# Editing a minibinder against a halobacterial polyketide cyclase family protein

The target is a protein from Halobacteria, or possibly one domain of it, in the polyketide cyclase / dehydrase and lipid transport family.

Target sequence: MREVARSRFVSATPAELDHLLTPRRLVEYEGSFSVDSVDERNGETVVTASGPGLQFQLRFESRANGYYYEQAGDLGPFEAMETTVTVDRENEGSQVTMESRVALSLSIPFADRIAGWKRRGELDRALDTLAAEC

The starting binder has 71 residues: DEEEEEEEEEEELGEEDEELKEYIKEILREYLRMFRRGKVRLIRKSGISVEQVAFLYMIYLELEESIRERQ

A model of the two together, with the target as the first chain:
Amino acid sequence: MREVARSRFVSATPAELDHLLTPRRLVEYEGSFSVDSVDERNGETVVTASGPGLQFQLRFESRANGYYYEQAGDLGPFEAMETTVTVDRENEGSQVTMESRVALSLSIPFADRIAGWKRRGELDRALDTLAAEC
Amino acid sequence: DEEEEEEEEEEELGEEDEELKEYIKEILREYLRMFRRGKVRLIRKSGISVEQVAFLYMIYLELEESIRERQ
């Protein structure tokens, strides 16, 4: 498992971010996959996402100031992936932090570095896109 | 300062990107060779799925693009 954390200040208050930080938008902001469907029930949201040769599900749980989400099922880009999104009020805006733990299924040298590189890029794109929409 | 630390980390990450790209390229070459020899069962037996190979290829292409953008 590799841990990756990215953080960015955005010019929107936590309340203003409620409309932007949604499960669908988080997947879209990451920029690797398209959203096929969003299914919501019992305080839980399941996003079905896809790309070339891949379809998988992400399970989202609401938190007091953000989200937790993880790759669900056996078929997915990572062997395992968990992410926590935290929004903290900071001056006139918010500090948005995304923390992930990821692993590839491959039993090879550098697997954790490869997973970390990919996830870091996804988190950077998500935060950069969020900031641009503020 | 913080700006110098950030630039140094970016340079080190750039060198790692090149290493990771070449390493992934060798892995992908091995899987392609097995596929061409009709050894799809060996790939599945090893616990590596076609989906995971596809994801690894996506990572490879992104590494290549990232390196090109820094040049």

The target's site combines nonpolar side chains, including Phe33, Leu54, Pro77, Phe78, Leu104, Leu106 and Phe110, with a helical stretch bearing Arg113, Ile114, Trp117, Lys118 and Arg125. The binder meets it mainly through its first and third helices. All structures and outcomes here are computed rather than measured, so they may be mistaken.

Each candidate is made from the reference, the best design so far, and compared with it. Residues belong to the binder unless identified as the target's.

1. Q: Should I worry about binding with Phe55Trp, Met58Ile and Ile59Arg?

A: Yes, it is predicted to worsen greatly. In the reference's third helix, Phe55 nestles among target Phe33, Leu54, Pro77, Phe78, Leu104 and Lys118. Met58 touches target Phe33, and Ile59 meets target Ile114, Trp117 and Lys118. The candidate has no reliable placement, so crowding and charge repulsion are only possible explanations.

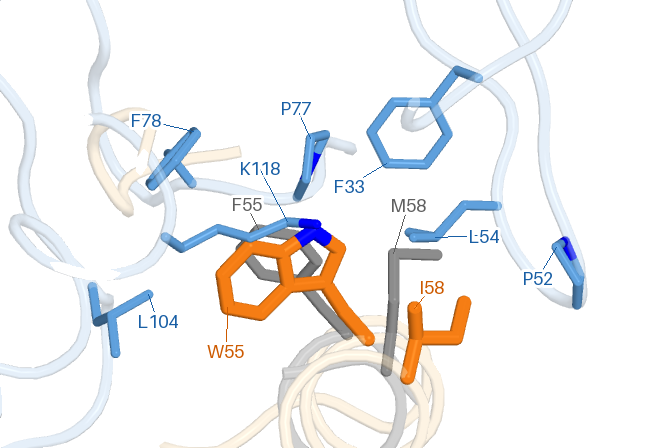
Phe55Trp and Met58Ile laid onto the earlier pose near target Phe33, Leu54 and Phe78, with old side chains gray, new ones orange and target residues blue. Dashes in these pictures mark polar contacts in a single prediction; the description keeps to bonds found in a majority of the models.

2. Q: What does Asp17Met do to binding?

A: It weakens predicted binding. Asp17, in the first helix, rests against target Trp117 and hydrogen-bonds to it, whereas methionine only grazes it. Leu20, Ile24 and Ile59 also lose contacts, suggesting that the hydrogen bond helps seat the binder.

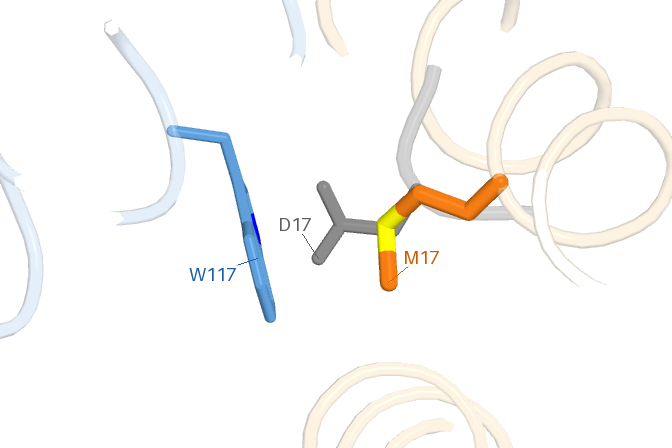
Asp17Met beside target Trp117.

3. Q: In your opinion, do Tyr31Asp, Phe55Ala and Leu63Phe push affinity up or down?

A: Far down, by prediction. Tyr31 has no lasting target contact in the reference, while Leu63 leans on target Trp117. No dependable complex emerges after the edits. Alanine probably leaves the space around position 55 unfilled, though its effect is not isolated.

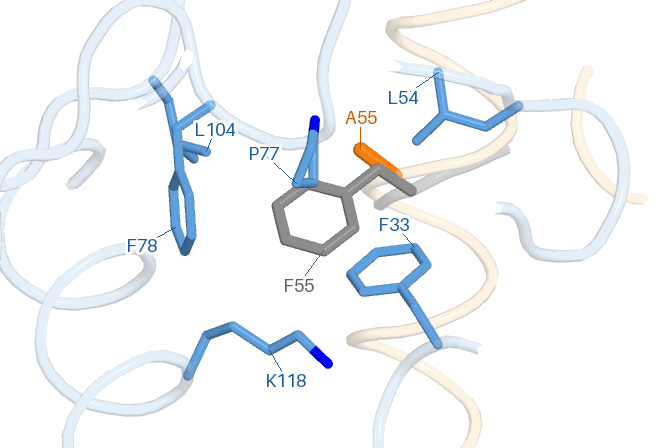
Phe55Ala among target Phe33, Pro77, Phe78 and Leu104.

4. Q: Consider Glu26Lys, Gln52His and Glu62Asp. Do they raise, lower or preserve binding?

A: They raise predicted binding, and all three enter the reference. Gln52 hydrogen-bonds to the backbone of target Gly76 and Pro77; histidine instead bonds to target Ser105 and lies against target Leu106. The shorter Asp62 keeps the salt bridge to target Lys118 and contact with target Trp117, but here loses the bridge to target Arg125. Position 26 makes no stable contact either way. No single edit can claim the gain.

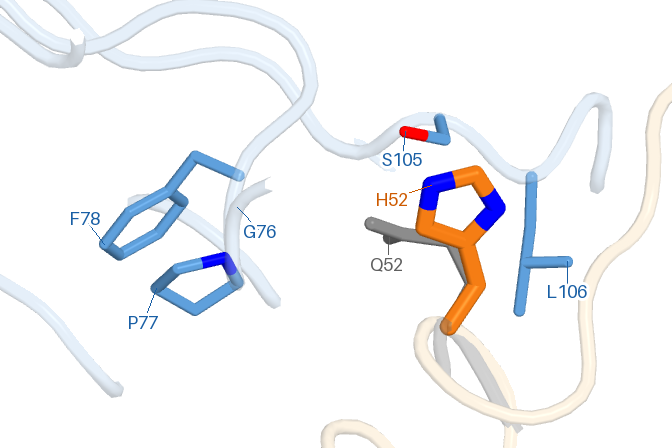
Gln52His near target Gly76, Pro77, Ser105 and Leu106.

5. Q: Would Glu51Trp, Ile59Tyr and Asp62His make a stronger or weaker candidate?

A: Much weaker, the prediction says. Glu51 touches target Leu54 in the reference, but the candidate cannot be placed with confidence. Plausibly, the large rings fit poorly, and mostly neutral histidine cannot replace the attraction between Asp62 and target Lys118.

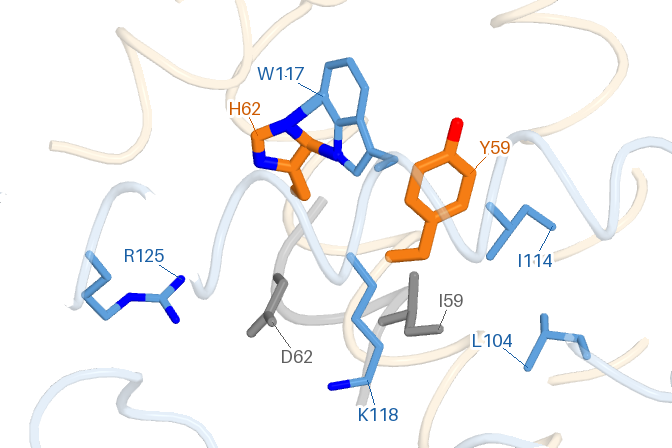
Ile59Tyr and Asp62His near target Ile114, Trp117, Lys118 and Arg125.

6. Q: Should I worry about binding with Phe55Leu, Met58Tyr and Ser66Glu?

A: Yes, a large loss is predicted. Beforehand, Met58 lies against target Ser32 and Phe33, and Ser66 just brushes target Trp117; afterward, the bound arrangement is uncertain. Leucine keeps position 55 nonpolar but may not substitute for a flat ring, although either other edit could be responsible.

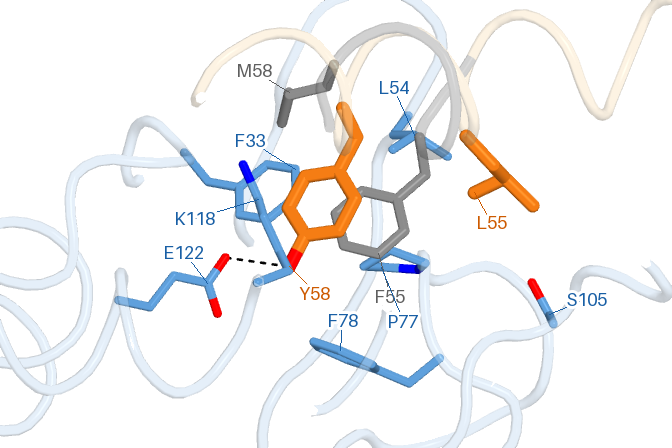
Phe55Leu and Met58Tyr near target Phe33, Leu54 and Phe78.

7. Q: What do Tyr23Leu, Glu51Leu and Ile59Glu do to binding?

A: They sharply weaken it in the model. Tyr23, in the first helix, hydrogen-bonds to the backbone of target Pro109 and touches target Pro109, Phe110 and Ile114. The new contacts cannot be trusted. One suspect is Glu59, which would put a charge against nonpolar target Ile114.

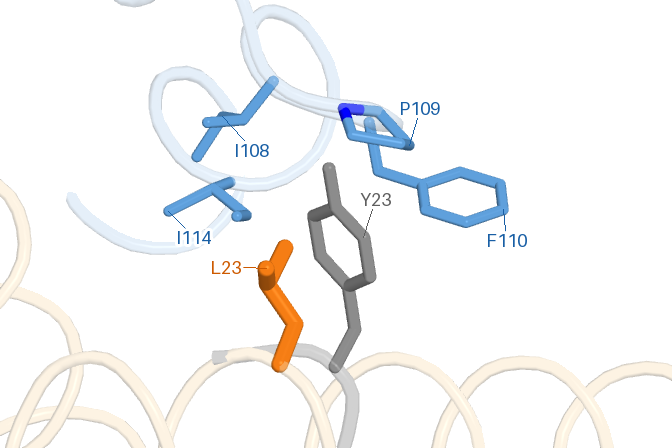
Tyr23Leu near target Pro109, Phe110 and Ile114.

8. Q: Would you say Glu51Val, Phe55Glu and Ile59Trp move affinity up or down?

A: Steeply down, as computed. No convincing bound structure remains. An acid replaces the ring that meets target Phe78 and Leu104, and a bulky ring replaces the isoleucine beside target Ile114. Either could disrupt the fit.

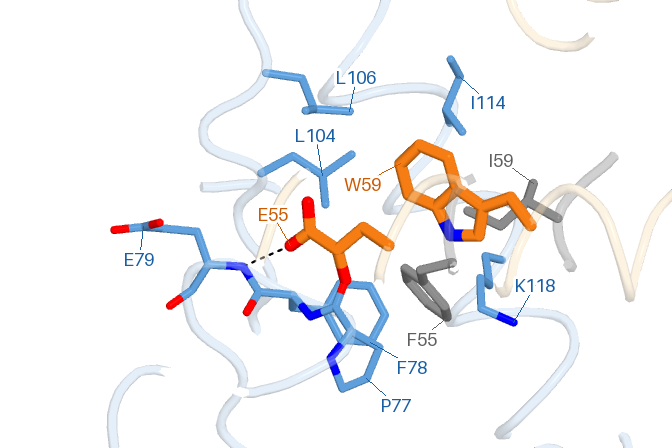
Phe55Glu and Ile59Trp near target Phe78, Leu104, Ile114 and Lys118.

9. Q: Consider Asp62Met. Does it raise, lower or preserve binding?

A: It lowers predicted binding severely. Asp62 touches target Trp117 and pairs with target Lys118, and this edit alone leaves the binder without a reliable placement. Methionine can pack but cannot form a salt bridge, so the negative charge probably matters.

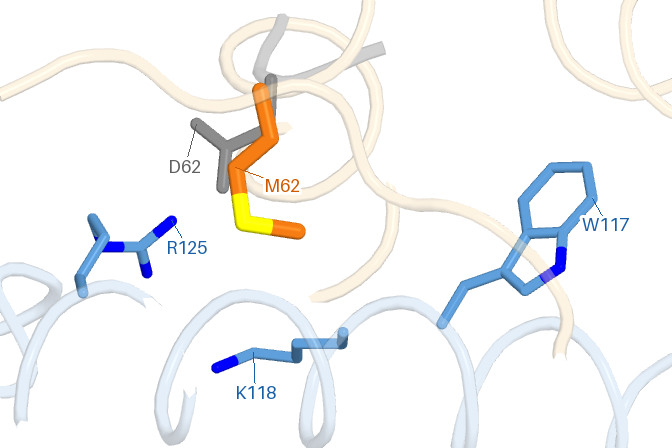
Asp62Met beside target Trp117, Lys118 and Arg125.

10. Q: Would Tyr23Leu, Phe55Tyr and Leu63Ile give a stronger or weaker binder?

A: Weaker, by prediction. Leu23 loses the backbone hydrogen bond and touches only target Phe110. Tyr55 stays in the same pocket but loses target Phe78 and Leu104, while Ile63 still meets target Trp117. These contacts do not single out a cause.

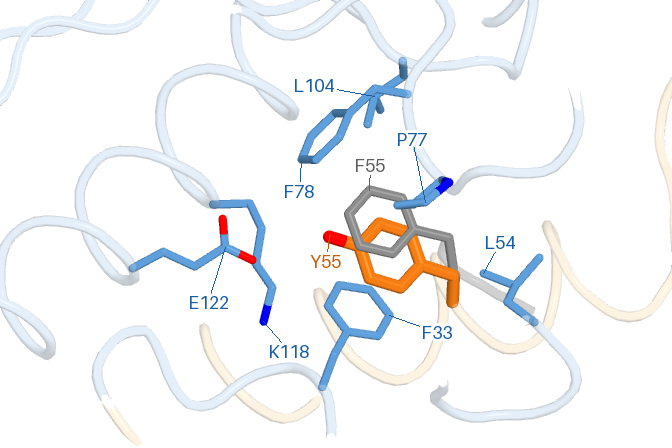
Phe55Tyr among target Phe33, Pro77, Phe78 and Leu104.

11. Q: Should I worry about binding with Asp17Glu, Lys39Gln and Phe55Tyr?

A: No, it is predicted to improve, and this becomes the reference. Glu17 keeps the hydrogen bond to target Trp117, and loop position 39 has no steady contact before or after. Tyr55 retains the ring's partners except target Phe78. Met58 gains target Lys118, while His52 packs less against target Ser105. Tyrosine at 55 thus appears acceptable, though not necessarily the source of the gain.

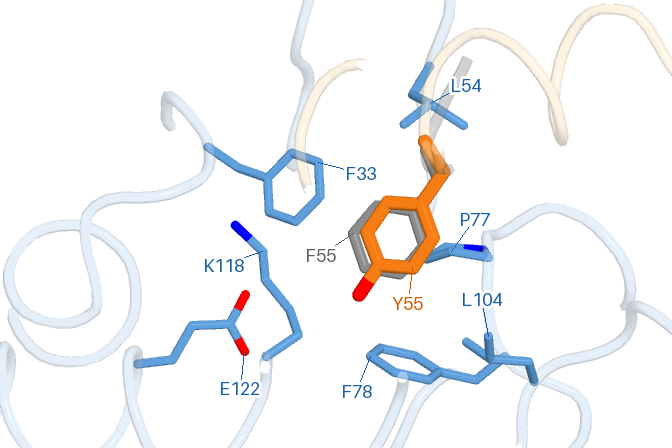
Phe55Tyr near target Leu54, Pro77, Leu104 and Lys118.

12. Q: What does Ile59Val do to binding?

A: It strengthens predicted binding and is carried forward. Valine, one carbon smaller, still meets target Ile114, Trp117 and Lys118. Leu56 gains target Ile114 as Leu20 loses it, and Tyr55 loses target Phe33 and Leu54. The contacts do not clearly explain the gain, but a snug nonpolar space would fit both this result and the losses involving arginine, tyrosine, glutamate and tryptophan here.

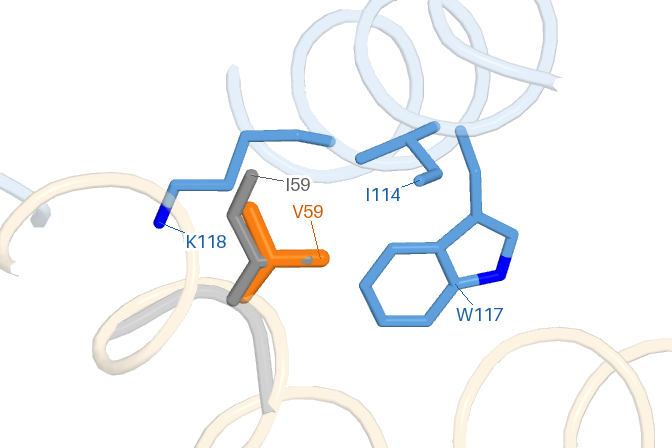
Ile59Val beside target Ile114, Trp117 and Lys118.

13. Q: In your view, do Leu13Glu, Glu16Leu and Tyr60Lys push affinity up or down?

A: Far down, in the model. Leu16 still touches target Arg113 but gives up the salt bridge, and Glu19 loses its bridge to the same arginine. Position 13, previously free, pairs with target Arg120, while position 60 remains uninvolved. The new pair apparently cannot offset the losses.

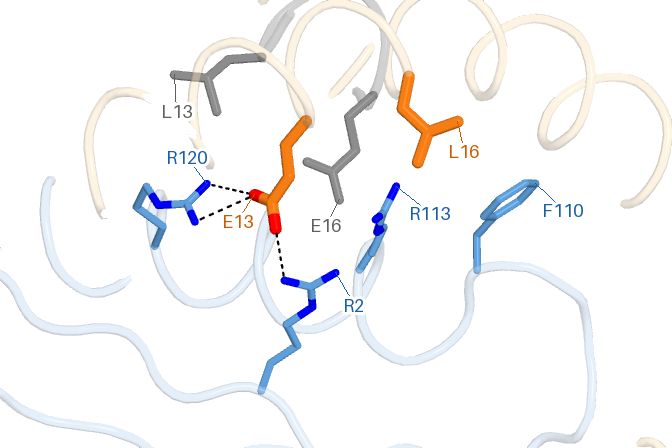
Glu16Leu and Leu13Glu near target Arg113 and Arg120, with the old binder laid onto the new pose.

14. Q: Consider Glu16Leu, Glu17Gln and His52Asp. Do they raise, lower or preserve binding?

A: They are expected to lower it greatly. The bridges to target Arg113 vanish again. Gln17 still touches target Trp117 and Asp52 target Leu106, but both positions lose their hydrogen bonds. The recurrence of Glu16Leu makes it a suspect, without proving it responsible.

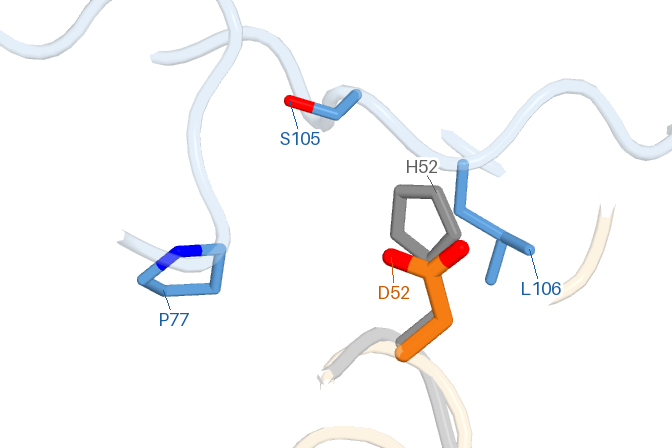
His52Asp near target Pro77, Ser105 and Leu106.

15. Q: Would Glu2Asp, Leu13Glu and Glu19Met make a stronger or weaker candidate?

A: Neither; predicted binding is about equal, and the reference stays. Met19 trades the bridge to target Arg113 for contact with target Phe110. Glu13 again pairs with target Arg120, and position 2 remains uninvolved. The bridge from Glu19 therefore looks replaceable, at least alongside these edits.

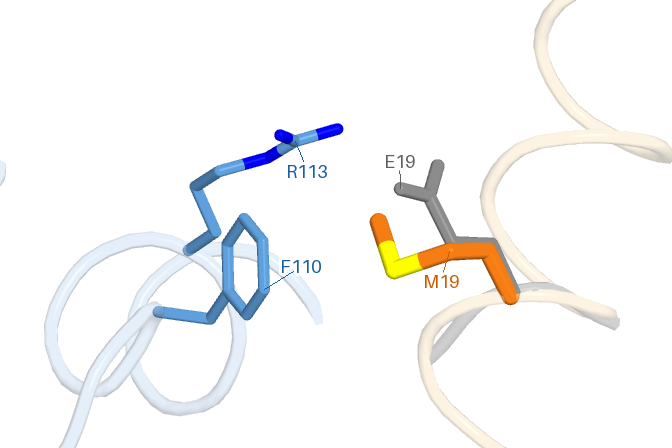
Glu19Met beside target Phe110 and Arg113.

16. Q: Should I worry about binding with Tyr23Thr, Glu51Gln and His52Asp?

A: No, modelled binding holds roughly steady, and the edits are not kept. Thr23 retains only target Phe110, and Asp52 loses the bond to target Ser105. Gln51 adds a hydrogen bond to the backbone of target Gly76, which, with new packing by Leu20 and Leu56, may compensate.

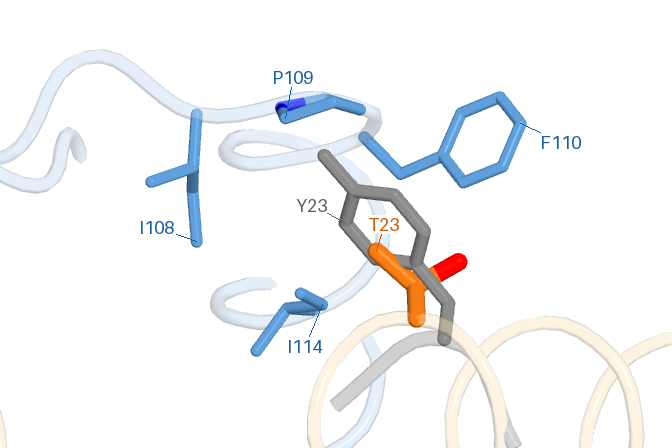
Tyr23Thr near target Pro109, Phe110 and Ile114.

17. Q: What do Glu51Val, His52Tyr and Asp62Met do to binding?

A: They weaken predicted binding greatly. Val51 shifts from target Leu54 to Pro77, and Tyr52 packs broadly and hydrogen-bonds to target Pro77 and Ser105. Met62, however, loses the bridges that the current reference makes to target Lys118 and Arg125. Since Asp62Met also fares badly alone, it likely outweighs the added contacts.

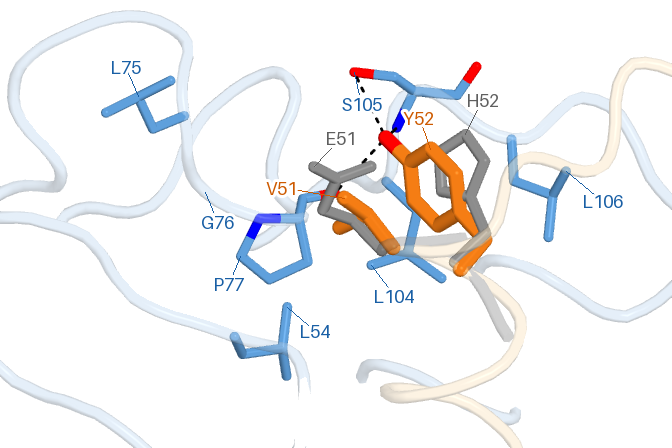
His52Tyr and Glu51Val near target Leu54, Pro77, Ser105 and Leu106.

18. Q: Would you say Tyr23Val moves affinity up or down?

A: Neither, by prediction, so the reference stands. Valine keeps touching target Pro109 and Phe110 but loses the hydrogen bond and target Ile114, which Leu20 picks up. Tyrosine's ring and hydroxyl seem dispensable here.

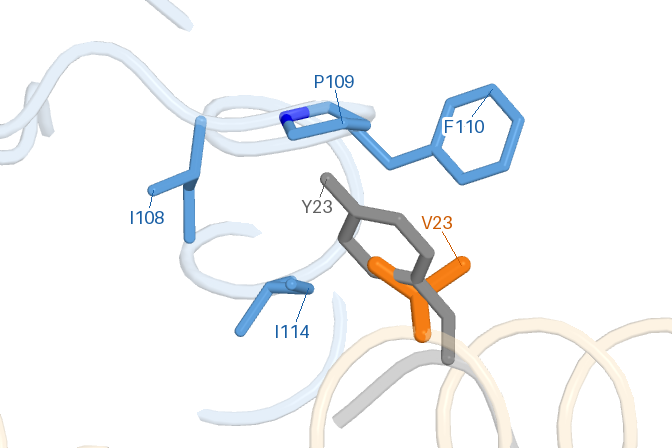
Tyr23Val near target Pro109, Phe110 and Ile114.

The best design is candidate 12, predicted to bind far better than the start, with a confidently modelled interface. It carries Asp17Glu, Glu26Lys, Lys39Gln, Gln52His, Phe55Tyr, Ile59Val and Glu62Asp.

Final sequence: DEEEEEEEEEEELGEEEEELKEYIKKILREYLRMFRRGQVRLIRKSGISVEHVAYLYMVYLDLEESIRERQ

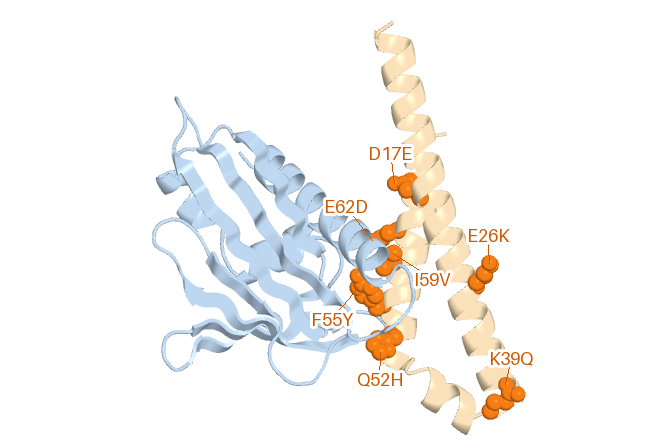
The whole final complex, with the target pale blue, the binder pale orange and side chains that differ from the start as orange spheres.

On the binder's third helix, the predictions favor phenylalanine or tyrosine at 55 against target Pro77 and Leu104, compact valine at 59 against target Ile114 and Trp117, and an acid at 62 facing target Lys118 and Arg125. On the first helix, they favor an acid at 17 that hydrogen-bonds to target Trp117, and probably glutamate at 16 for target Arg113. Positions 19, 23, 51 and 52 appear more tolerant.

The clearest thing to avoid is replacing the acid at 17 or 62 with methionine. Combined edits also argue, less directly, against bulky or charged residues at 59, tryptophan or nonaromatic residues at 55, and leucine at 16.